# Fitting an antibody to a LytR/AlgR family regulator

How does an antibody cover a surface that is both oily and polar? Leucines and aromatic rings gain from burial, but the amides and hydroxyls among them need new partners once water is displaced. This site, built from helix, strand and loop, poses that problem on a LytR/AlgR family response regulator transcription factor from Tellurirhabdus bombi.

Target sequence: MKKDILVYLTGEGNYTWLHYLDGNKHLTAQTLKFLQTLLPNYIRIHKSILVNPACIRMIRAFPDSLSGAVVLHDGTELPVSRRRWASMRGQLMRTHYSMKPAYS

Starting antibody Fv: VH: EVQLVESGGGLVQPGGSLRLSCAASGYTFRSSAINWVRQAPGKGLEWVGWITPNRGDKTYAADFKRRFTFSLDTSKSTAYLQMNSLRAEDTAVYYCAKQVDDDDDDDDNSGVWGQGTLVTVSS VL: DIQMTQSPSSLSASVGDRVTITCSASQDILLVLNWYQQKPGKAPKVLIYFANRLESGVPSRFSGSGSGTDFTLTISSLQPEDFATYYCQQQFDLVFTFGQGTKVEIK

The two are predicted to dock like this:
Amino acid sequence: MKKDILVYLTGEGNYTWLHYLDGNKHLTAQTLKFLQTLLPNYIRIHKSILVNPACIRMIRAFPDSLSGAVVLHDGTELPVSRRRWASMRGQLMRTHYSMKPAYS
Amino acid sequence: EVQLVESGGGLVQPGGSLRLSCAASGYTFRSSAINWVRQAPGKGLEWVGWITPNRGDKTYAADFKRRFTFSLDTSKSTAYLQMNSLRAEDTAVYYCAKQVDDDDDDDDNSGVWGQGTLVTVSS
Amino acid sequence: DIQMTQSPSSLSASVGDRVTITCSASQDILLVLNWYQQKPGKAPKVLIYFANRLESGVPSRFSGSGSGTDFTLTISSLQPEDFATYYCQQQFDLVFTFGQGTKVEIK
């Protein structure tokens, strides 16, 4: 009965891994691009990664490489591609996530 | 316009083999998976499996994976279903169907099905 | 495999009636469910994909709703050409599965 929370998705060719909060994974025969159209509130941070913004704890910036990462509540770090990092600052600022590598 | 045309059906004896063809036109063949679906007389739809032209990935429903094989000829925009060790319960109309693909801008070709080809397995 | 259960298996209705068909999945499939219409002697055709998206050329009296495990196909005002068998299918798992079908007949 209880639905698990979908945390992030990773694309793999014609397939996509769905990663759930309880640690379970499911492989679906749908592309990440197609699944993104079902999840308009999720953020495409990488060509192969779509993330649930409600599951983000903080944002880490890497100024030297003009890139960043999303840190989930369980400590998982997901890369934000350089191209997407440059275009995503406005969206990330509206969500009020912590930025900067304060995490150690 | 997107069209799929199945062919190769007919009467075959139990234990025999038959190869079905699915000729595709009107879209970029590499952009969408081809599904195979069958329907026994008076019964519902049963998914046989799919093949992706872009990568050659294949998935078969469990009942078919030992006896049925998918293949492609991309130069002819054609998918094939090879059926071996046929049984009477394999008697059905066999359809091919193009998967919905949002990479394709052609609105006319979403989810297109062929008209089917009849396979009869009987002594 | 994910089992898809349609209800009802058949129904009788009059032209102009509102018709509702349900489809239940044995596990969460998000919105990855299609609806198909099949008339006797004809190939199926796609009505709705991804639970609620109307295929091109399909009349607006058809609509889909639901998510997760419970899905509904609605025909707001049944027309003579809508008497057919309707199938749901999940495409969430690696093995796609159909519901058993719902036959809509003239009362």

Numbering is sequential along each chain, not by an antibody scheme. Every structure and binding effect here is computed rather than measured. Each mutant is built from and compared with the baseline, the best design so far, and its swaps carry forward only if it comes out ahead.

## Heavy-chain D102E, light-chain D28W/R53Y

Q: What happens when a CDR-H3 acid lengthens and two light-chain charges become aromatics?

A: The mutant comes out far behind in the prediction. In the baseline, heavy-chain D102 rests against target F34, light-chain R53 hydrogen-bonds to target T37, and light-chain D28 has no steady partner. The mutant cannot be placed reliably, so its contacts are unknown.

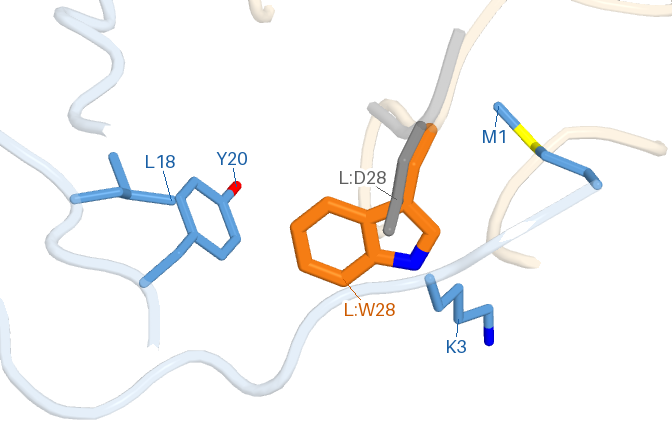
Light-chain D28W with target M1, K3, L18 and Y20; in close-ups, old side chains are gray, new ones orange and target residues blue. Dashes in these pictures mark polar contacts in a single prediction; a bond that most other predictions lack is treated as absent in the text.

## Heavy-chain N54H/R55Y

Q: How does CDR-H2 fare with two neighboring rings?

A: The pair is computed to be strongly unfavorable. Originally, heavy-chain N54 hydrogen-bonds to target N14 and heavy-chain R55 lies against target G13. Rigid rings may fit poorly here, but no dependable binding geometry emerges to check this.

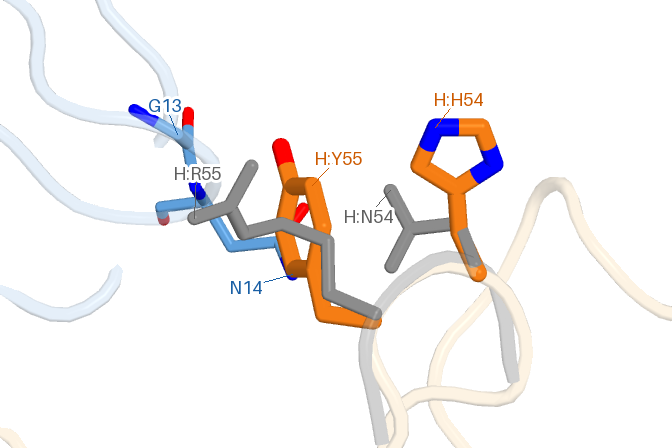
Heavy-chain N54H/R55Y, laid onto the earlier design's pose, with target G13 and N14.

## Heavy-chain D102E, light-chain D93T

Q: What if the longer CDR-H3 acid accompanies a threonine in CDR-L3?

A: This is expected to reduce affinity sharply. The swaps replace an aspartate touching target F34 and another grazing target H26, L27 and A29, and the docking becomes uncertain. Heavy-chain D102E is suspect after two large setbacks, though neither isolates it.

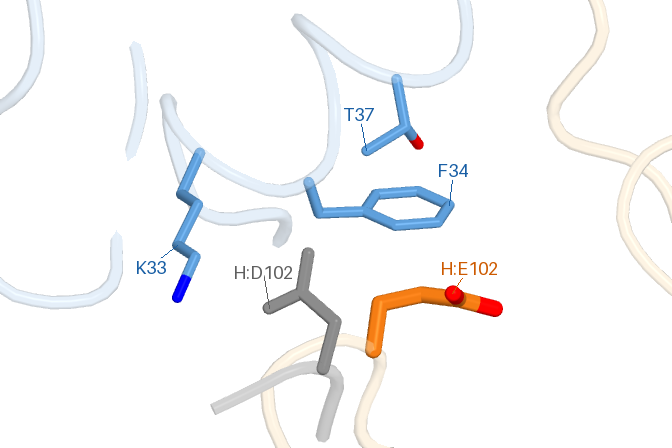
Heavy-chain D102E with target K33, F34 and T37.

## Light-chain L30F/F96L

Q: What comes of adding a ring to CDR-L1 and removing one from CDR-L3?

A: The modelled interface deteriorates badly. Light-chain L30 only brushes target L18 in the baseline, while light-chain F96 covers target A29. Both swaps remain hydrophobic, suggesting that shape matters, although the new arrangement is unresolved.

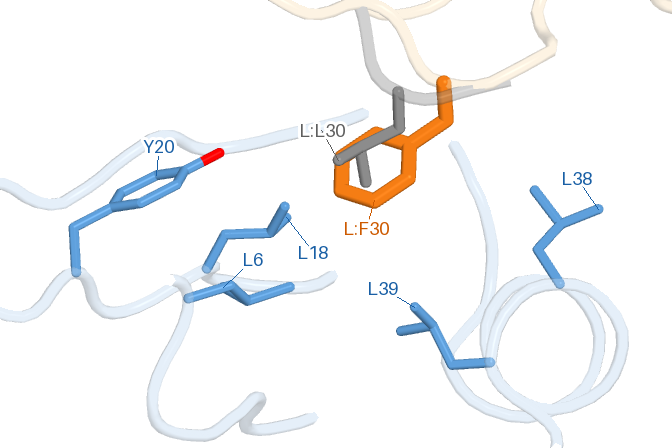
Light-chain L30F with target L6, L18, Y20, L38 and L39.

## Heavy-chain V100R, light-chain L94R

Q: How do arginines compare with aliphatic residues in CDR-H3 and CDR-L3?

A: They fall far behind in the prediction, without a trustworthy placement. Heavy-chain V100 had contacted target F34, and light-chain L94 had nestled among target Y15, L27 and A29. Burying long, charged side chains against these largely nonpolar partners is probably costly.

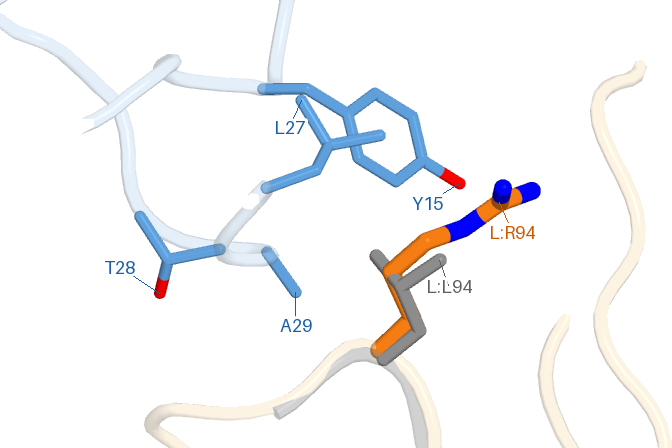
Light-chain L94R with target Y15, L27, T28 and A29.

## Heavy-chain D57K/T59S

Q: What follows from reversing a charge and trimming a methyl group in CDR-H2?

A: A large reduction in affinity is expected. Heavy-chain D57 had hydrogen-bonded to target N14 and leaned on target Y15, which heavy-chain T59 skimmed. Lysine cannot accept a hydrogen bond as aspartate does, a possible cause that the uncertain mutant structure cannot confirm.

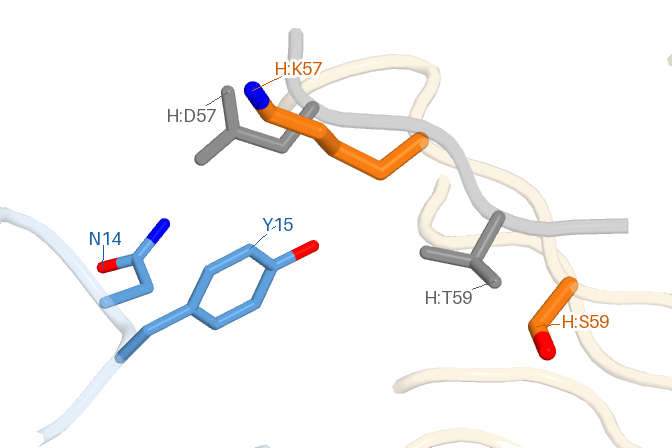
Heavy-chain D57K/T59S with target N14 and Y15.

## Heavy-chain R55L, light-chain F50R

Q: Suppose CDR-H2 gives up an arginine and CDR-L2 acquires one?

A: The exchange is computed to be unfavorable. In the baseline, heavy-chain R55 meets target G13, and light-chain F50 spans target Q30, F34 and L38. A charge may suit that oily helix face poorly, though the mutant's position is too doubtful to tell.

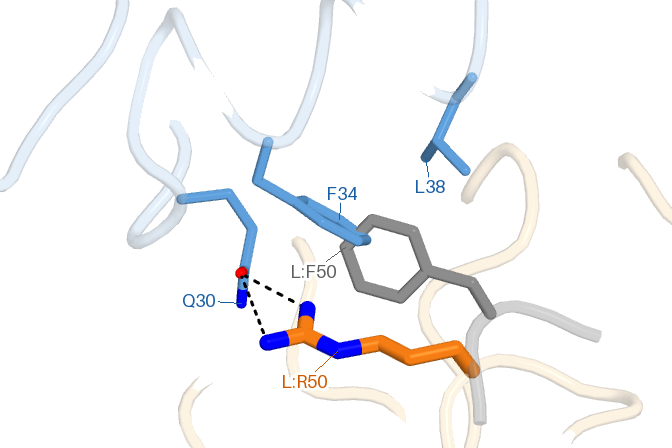
Light-chain F50R with target Q30, F34 and L38.

## Heavy-chain R55K/S110L, light-chain L31E

Q: What about lysine in CDR-H2, leucine in CDR-H3 and glutamate in CDR-L1?

A: The modelled interface deteriorates severely, and the new contacts cannot be assigned. Heavy-chain R55K preserves the charge near target G13, and heavy-chain S110 had no regular partner. Light-chain L31E, replacing a hydrophobic contact to target L38 with an acid, is a plausible but unproven cause.

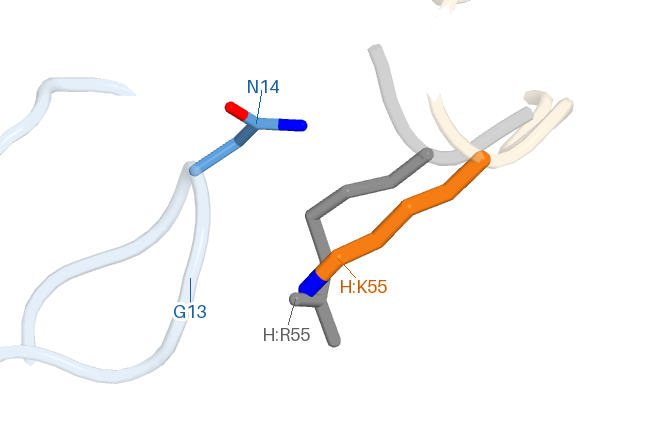
Heavy-chain R55K, laid onto the earlier design's pose, with target G13 and N14.

## Heavy-chain D101Q, light-chain F50V

Q: What if CDR-H3 loses a charge while a CDR-L2 ring shrinks to valine?

A: This mutant comes out ahead in the prediction and becomes the baseline. Light-chain V50 keeps target F34 but releases Q30 and L38. Light-chain V32 now also reaches target F34, while light-chain R53 loses its hydrogen bonds to target T37. Heavy-chain position 101 makes no lasting contact either way. Better packing or reduced negative charge could explain the gain.

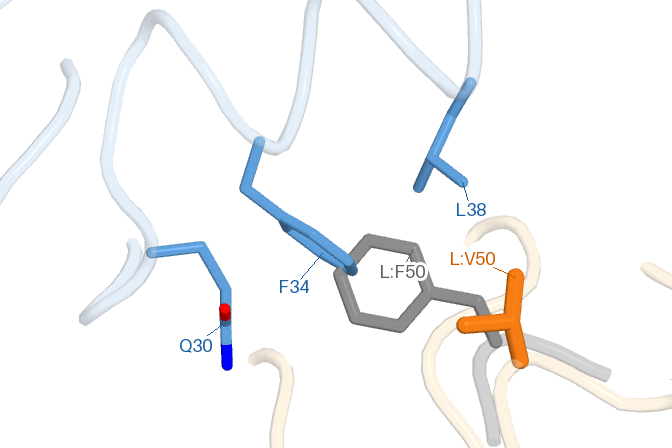
Light-chain F50V with target Q30, F34 and L38.

## Heavy-chain D107G/D108Q

Q: What does neutralizing two more CDR-H3 aspartates do?

A: It is expected to enhance affinity, and both swaps carry forward. Neither position steadily touches the target before or after, and heavy-chain D103 loses a salt bridge to target K33, so contacts do not explain the result. Less repulsion within this acidic loop might.

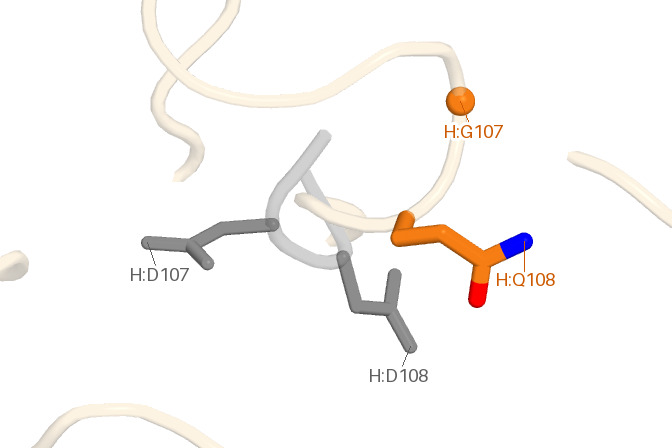
Heavy-chain D107G/D108Q, with the old binder laid onto the new pose and no target residue close enough to draw.

## Heavy-chain D106G, light-chain Q91E

Q: How does removing an acid from CDR-H3 combine with adding one to CDR-L3?

A: The combination is computed to be unfavorable. Heavy-chain position 106 stays unengaged, and light-chain position 91 keeps its backbone hydrogen bond to target Q30. Elsewhere, hydrogen bonds form to target Y15 and A29, but heavy-chain W50, T52 and R55 lose interactions with target A29, N14 and G13, respectively. Those losses may outweigh the gains.

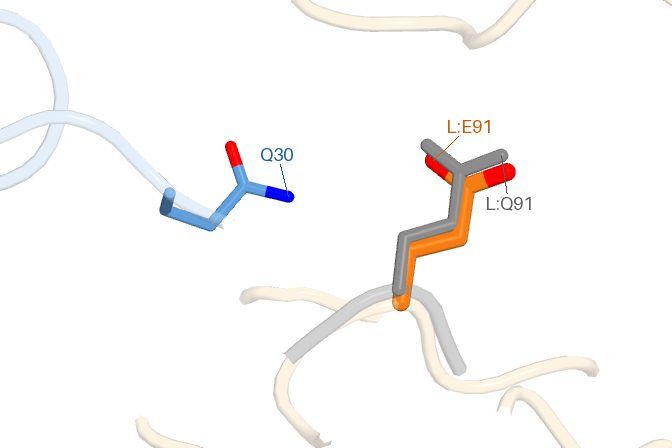
Light-chain Q91E with target Q30.

## Heavy-chain N109Y, light-chain Q91E

Q: And if that glutamate is paired with a CDR-H3 tyrosine?

A: In the prediction, the mutant comes out behind. Heavy-chain Y109 reaches target F34, which asparagine did not, and the bond to target Q30 persists. Light-chain F92 also gains a backbone hydrogen bond with target A29. These added contacts leave the decline unexplained.

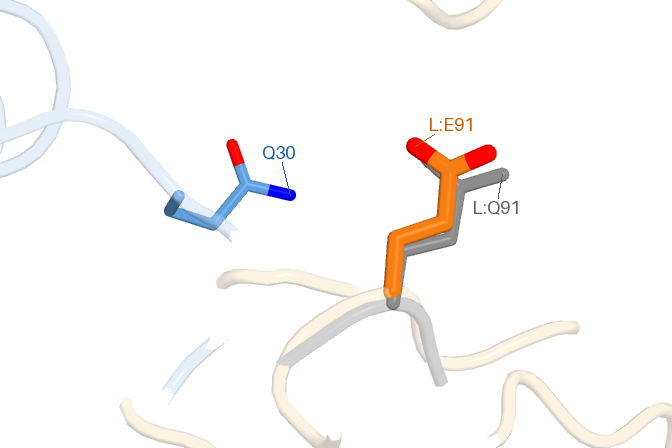
Light-chain Q91E beside target Q30.

## Heavy-chain D106G, light-chain N52D/D93S

Q: What results when aspartates leave CDR-H3 and CDR-L3 and one enters CDR-L2?

A: Predicted affinity is essentially unchanged, so the baseline stays. Light-chain D93 hydrogen-bonds to target H26 in this baseline, whereas serine merely grazes target A29. The other two positions remain without steady partners. That hydrogen bond seems either dispensable or compensated.

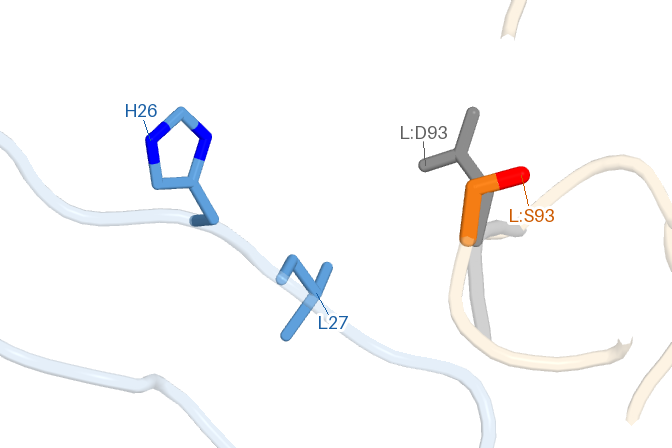
Light-chain D93S with target H26 and L27.

## Heavy-chain D106G/S110I, light-chain N52D/F92L

Q: What if two of those swaps join isoleucine in CDR-H3 and leucine in CDR-L3?

A: The modelled interface improves, and all four enter the baseline. Light-chain L92 retains contact with target L18 and a backbone hydrogen bond to target T28, shedding the ring's packing against H26 and T28. Heavy-chain G106 now brushes target F34; heavy-chain I110 and light-chain D52 have no steady partners.

The antibody also shifts. Heavy-chain Q108 gains a hydrogen bond to the backbone of target A29, while heavy-chain T52 and N54 lose theirs to target N14 and heavy-chain R55 leaves target G13. A flexible glycine and a smaller leucine may permit this reseating, but no single swap can be credited.

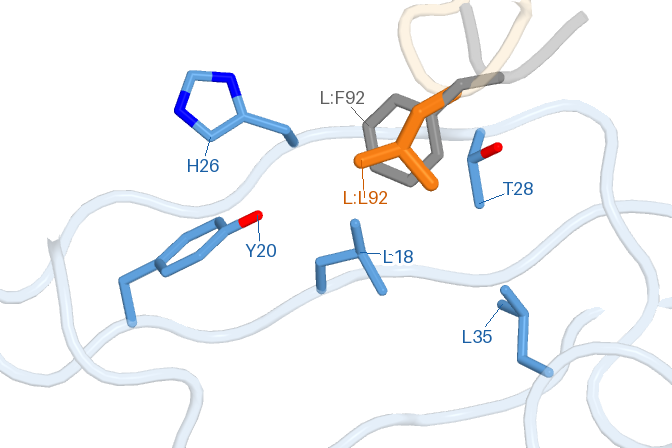
Light-chain F92L with target L18, Y20, H26, T28 and L35.

## Light-chain D28W/L92V

Q: How does a larger residue in CDR-L1 work with a smaller one in CDR-L3?

A: Together they are expected to reduce affinity. Light-chain W28 finds new contacts with target K3 and L6. Light-chain V92 keeps the backbone bond to target T28 but no longer reaches target L18, which may matter more than the tryptophan's additions.

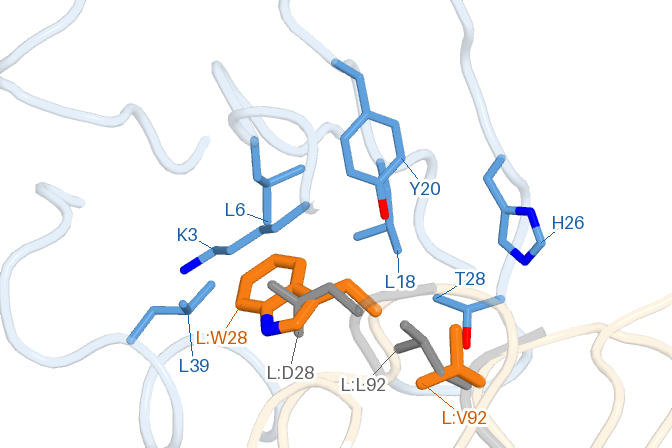
Light-chain D28W/L92V with target residues including K3, L6, L18 and T28.

## Heavy-chain R55I/G106W

Q: What do hydrophobic side chains bring to these CDR-H2 and CDR-H3 positions?

A: The modelled interface deteriorates. Heavy-chain position 55 is unengaged either way. Heavy-chain W106 presses against target K33, F34 and T37, far exceeding glycine's reach, but heavy-chain Q108 loses its bond to target A29. The bulky ring may pull the loop out of position.

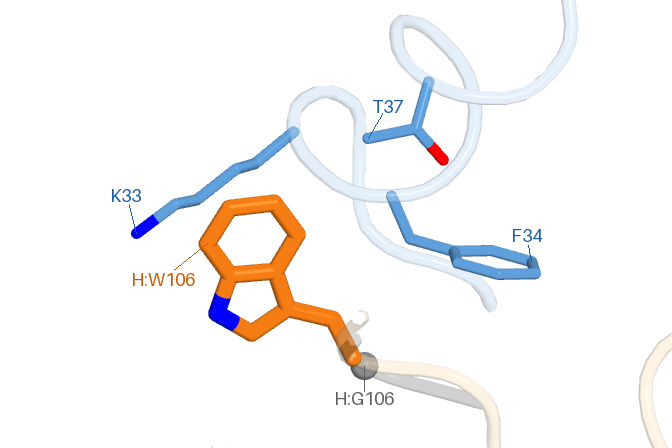
Heavy-chain G106W with target K33, F34 and T37.

## Light-chain L31K/Q91E/D93S

Q: What happens with lysine in CDR-L1, plus glutamate and serine in CDR-L3?

A: The trio is computed to be favorable and joins the baseline. Light-chain K31 preserves contact with target L38, presumably through its methylene groups. Light-chain E91 keeps the backbone bond to target Q30, and light-chain S93 drops a faint contact with target L27. Such similar contacts do not explain the gain. Q91E also appears in two setbacks, so its value may depend on context.

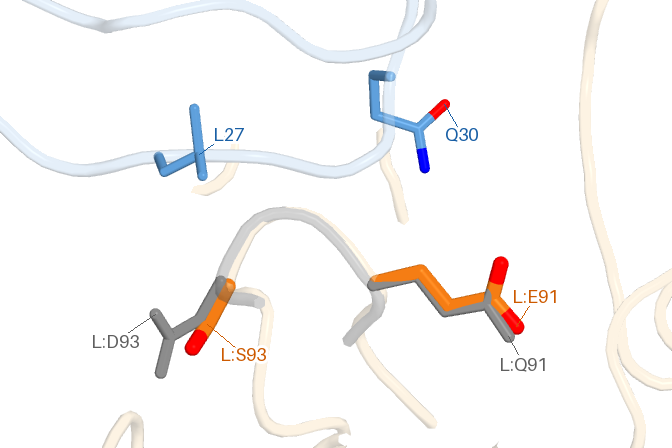
Light-chain Q91E/D93S with target L27 and Q30.

## Heavy-chain R30T/N54D/N109Y

Q: What does one swap in each heavy-chain CDR do?

A: The mutant comes out about level in the prediction, and the baseline stands. None of these positions holds a steady target contact before or after. Heavy-chain N54 has already lost its bond to target N14, which may explain the tolerance there.

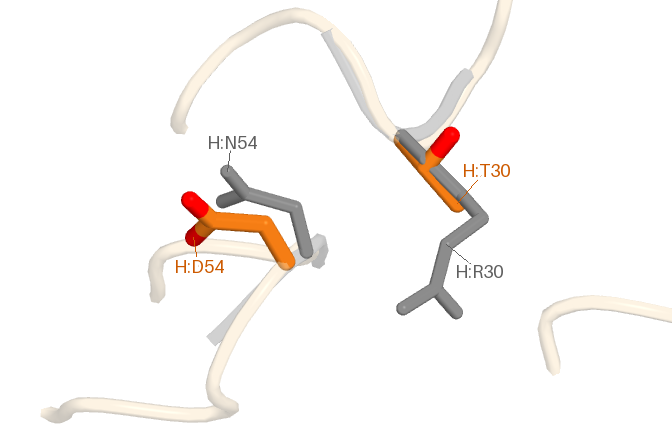
Heavy-chain R30T/N54D, with no target residue close enough to draw.

## What this target wants

The best design carries heavy-chain D101Q/D106G/D107G/D108Q/S110I and light-chain L31K/F50V/N52D/Q91E/F92L/D93S. It comes out far ahead of the start in the prediction, with a confidently modelled interface.

Final sequence: VH: EVQLVESGGGLVQPGGSLRLSCAASGYTFRSSAINWVRQAPGKGLEWVGWITPNRGDKTYAADFKRRFTFSLDTSKSTAYLQMNSLRAEDTAVYYCAKQVQDDDDGGQNIGVWGQGTLVTVSS VL: DIQMTQSPSSLSASVGDRVTITCSASQDILKVLNWYQQKPGKAPKVLIYVADRLESGVPSRFSGSGSGTDFTLTISSLQPEDFATYYCQQELSLVFTFGQGTKVEIK

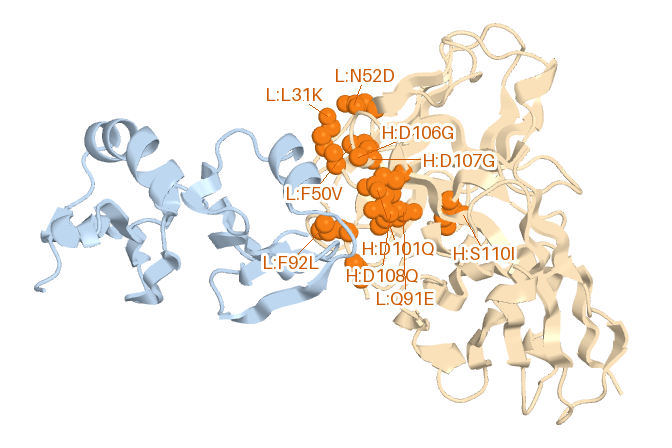
The whole final complex, with the target pale blue, the binder pale orange and side chains that differ from the start as orange spheres.

The predictions favor a largely aliphatic light-chain surface. Light-chain L30, V32 and V50 meet target L39, Q30 and F34, respectively, and light-chain K31 lies against target L38. Light-chain L92 is long enough to reach target L18, while light-chain L94 covers target Y15, L27, T28 and A29, the last shared with heavy-chain W50.

Hydrogen bonds complete the favored arrangement. The backbones of light-chain E91 and L92 engage target Q30 and T28, the acid of heavy-chain D57 engages target Y15, and the amide of heavy-chain Q108 reaches the backbone of target A29 from a less acidic, glycine-containing CDR-H3.

Because the swaps come in groups, advice on single positions remains inference. The predictions lean against arginine at light-chain 50 or 94 or heavy-chain 100, glutamate at light-chain 31 or heavy-chain 102, lysine at heavy-chain 57, and valine at light-chain 92. They also favor preserving this packing and these hydrogen bonds over adding large aromatics merely to touch more of the target.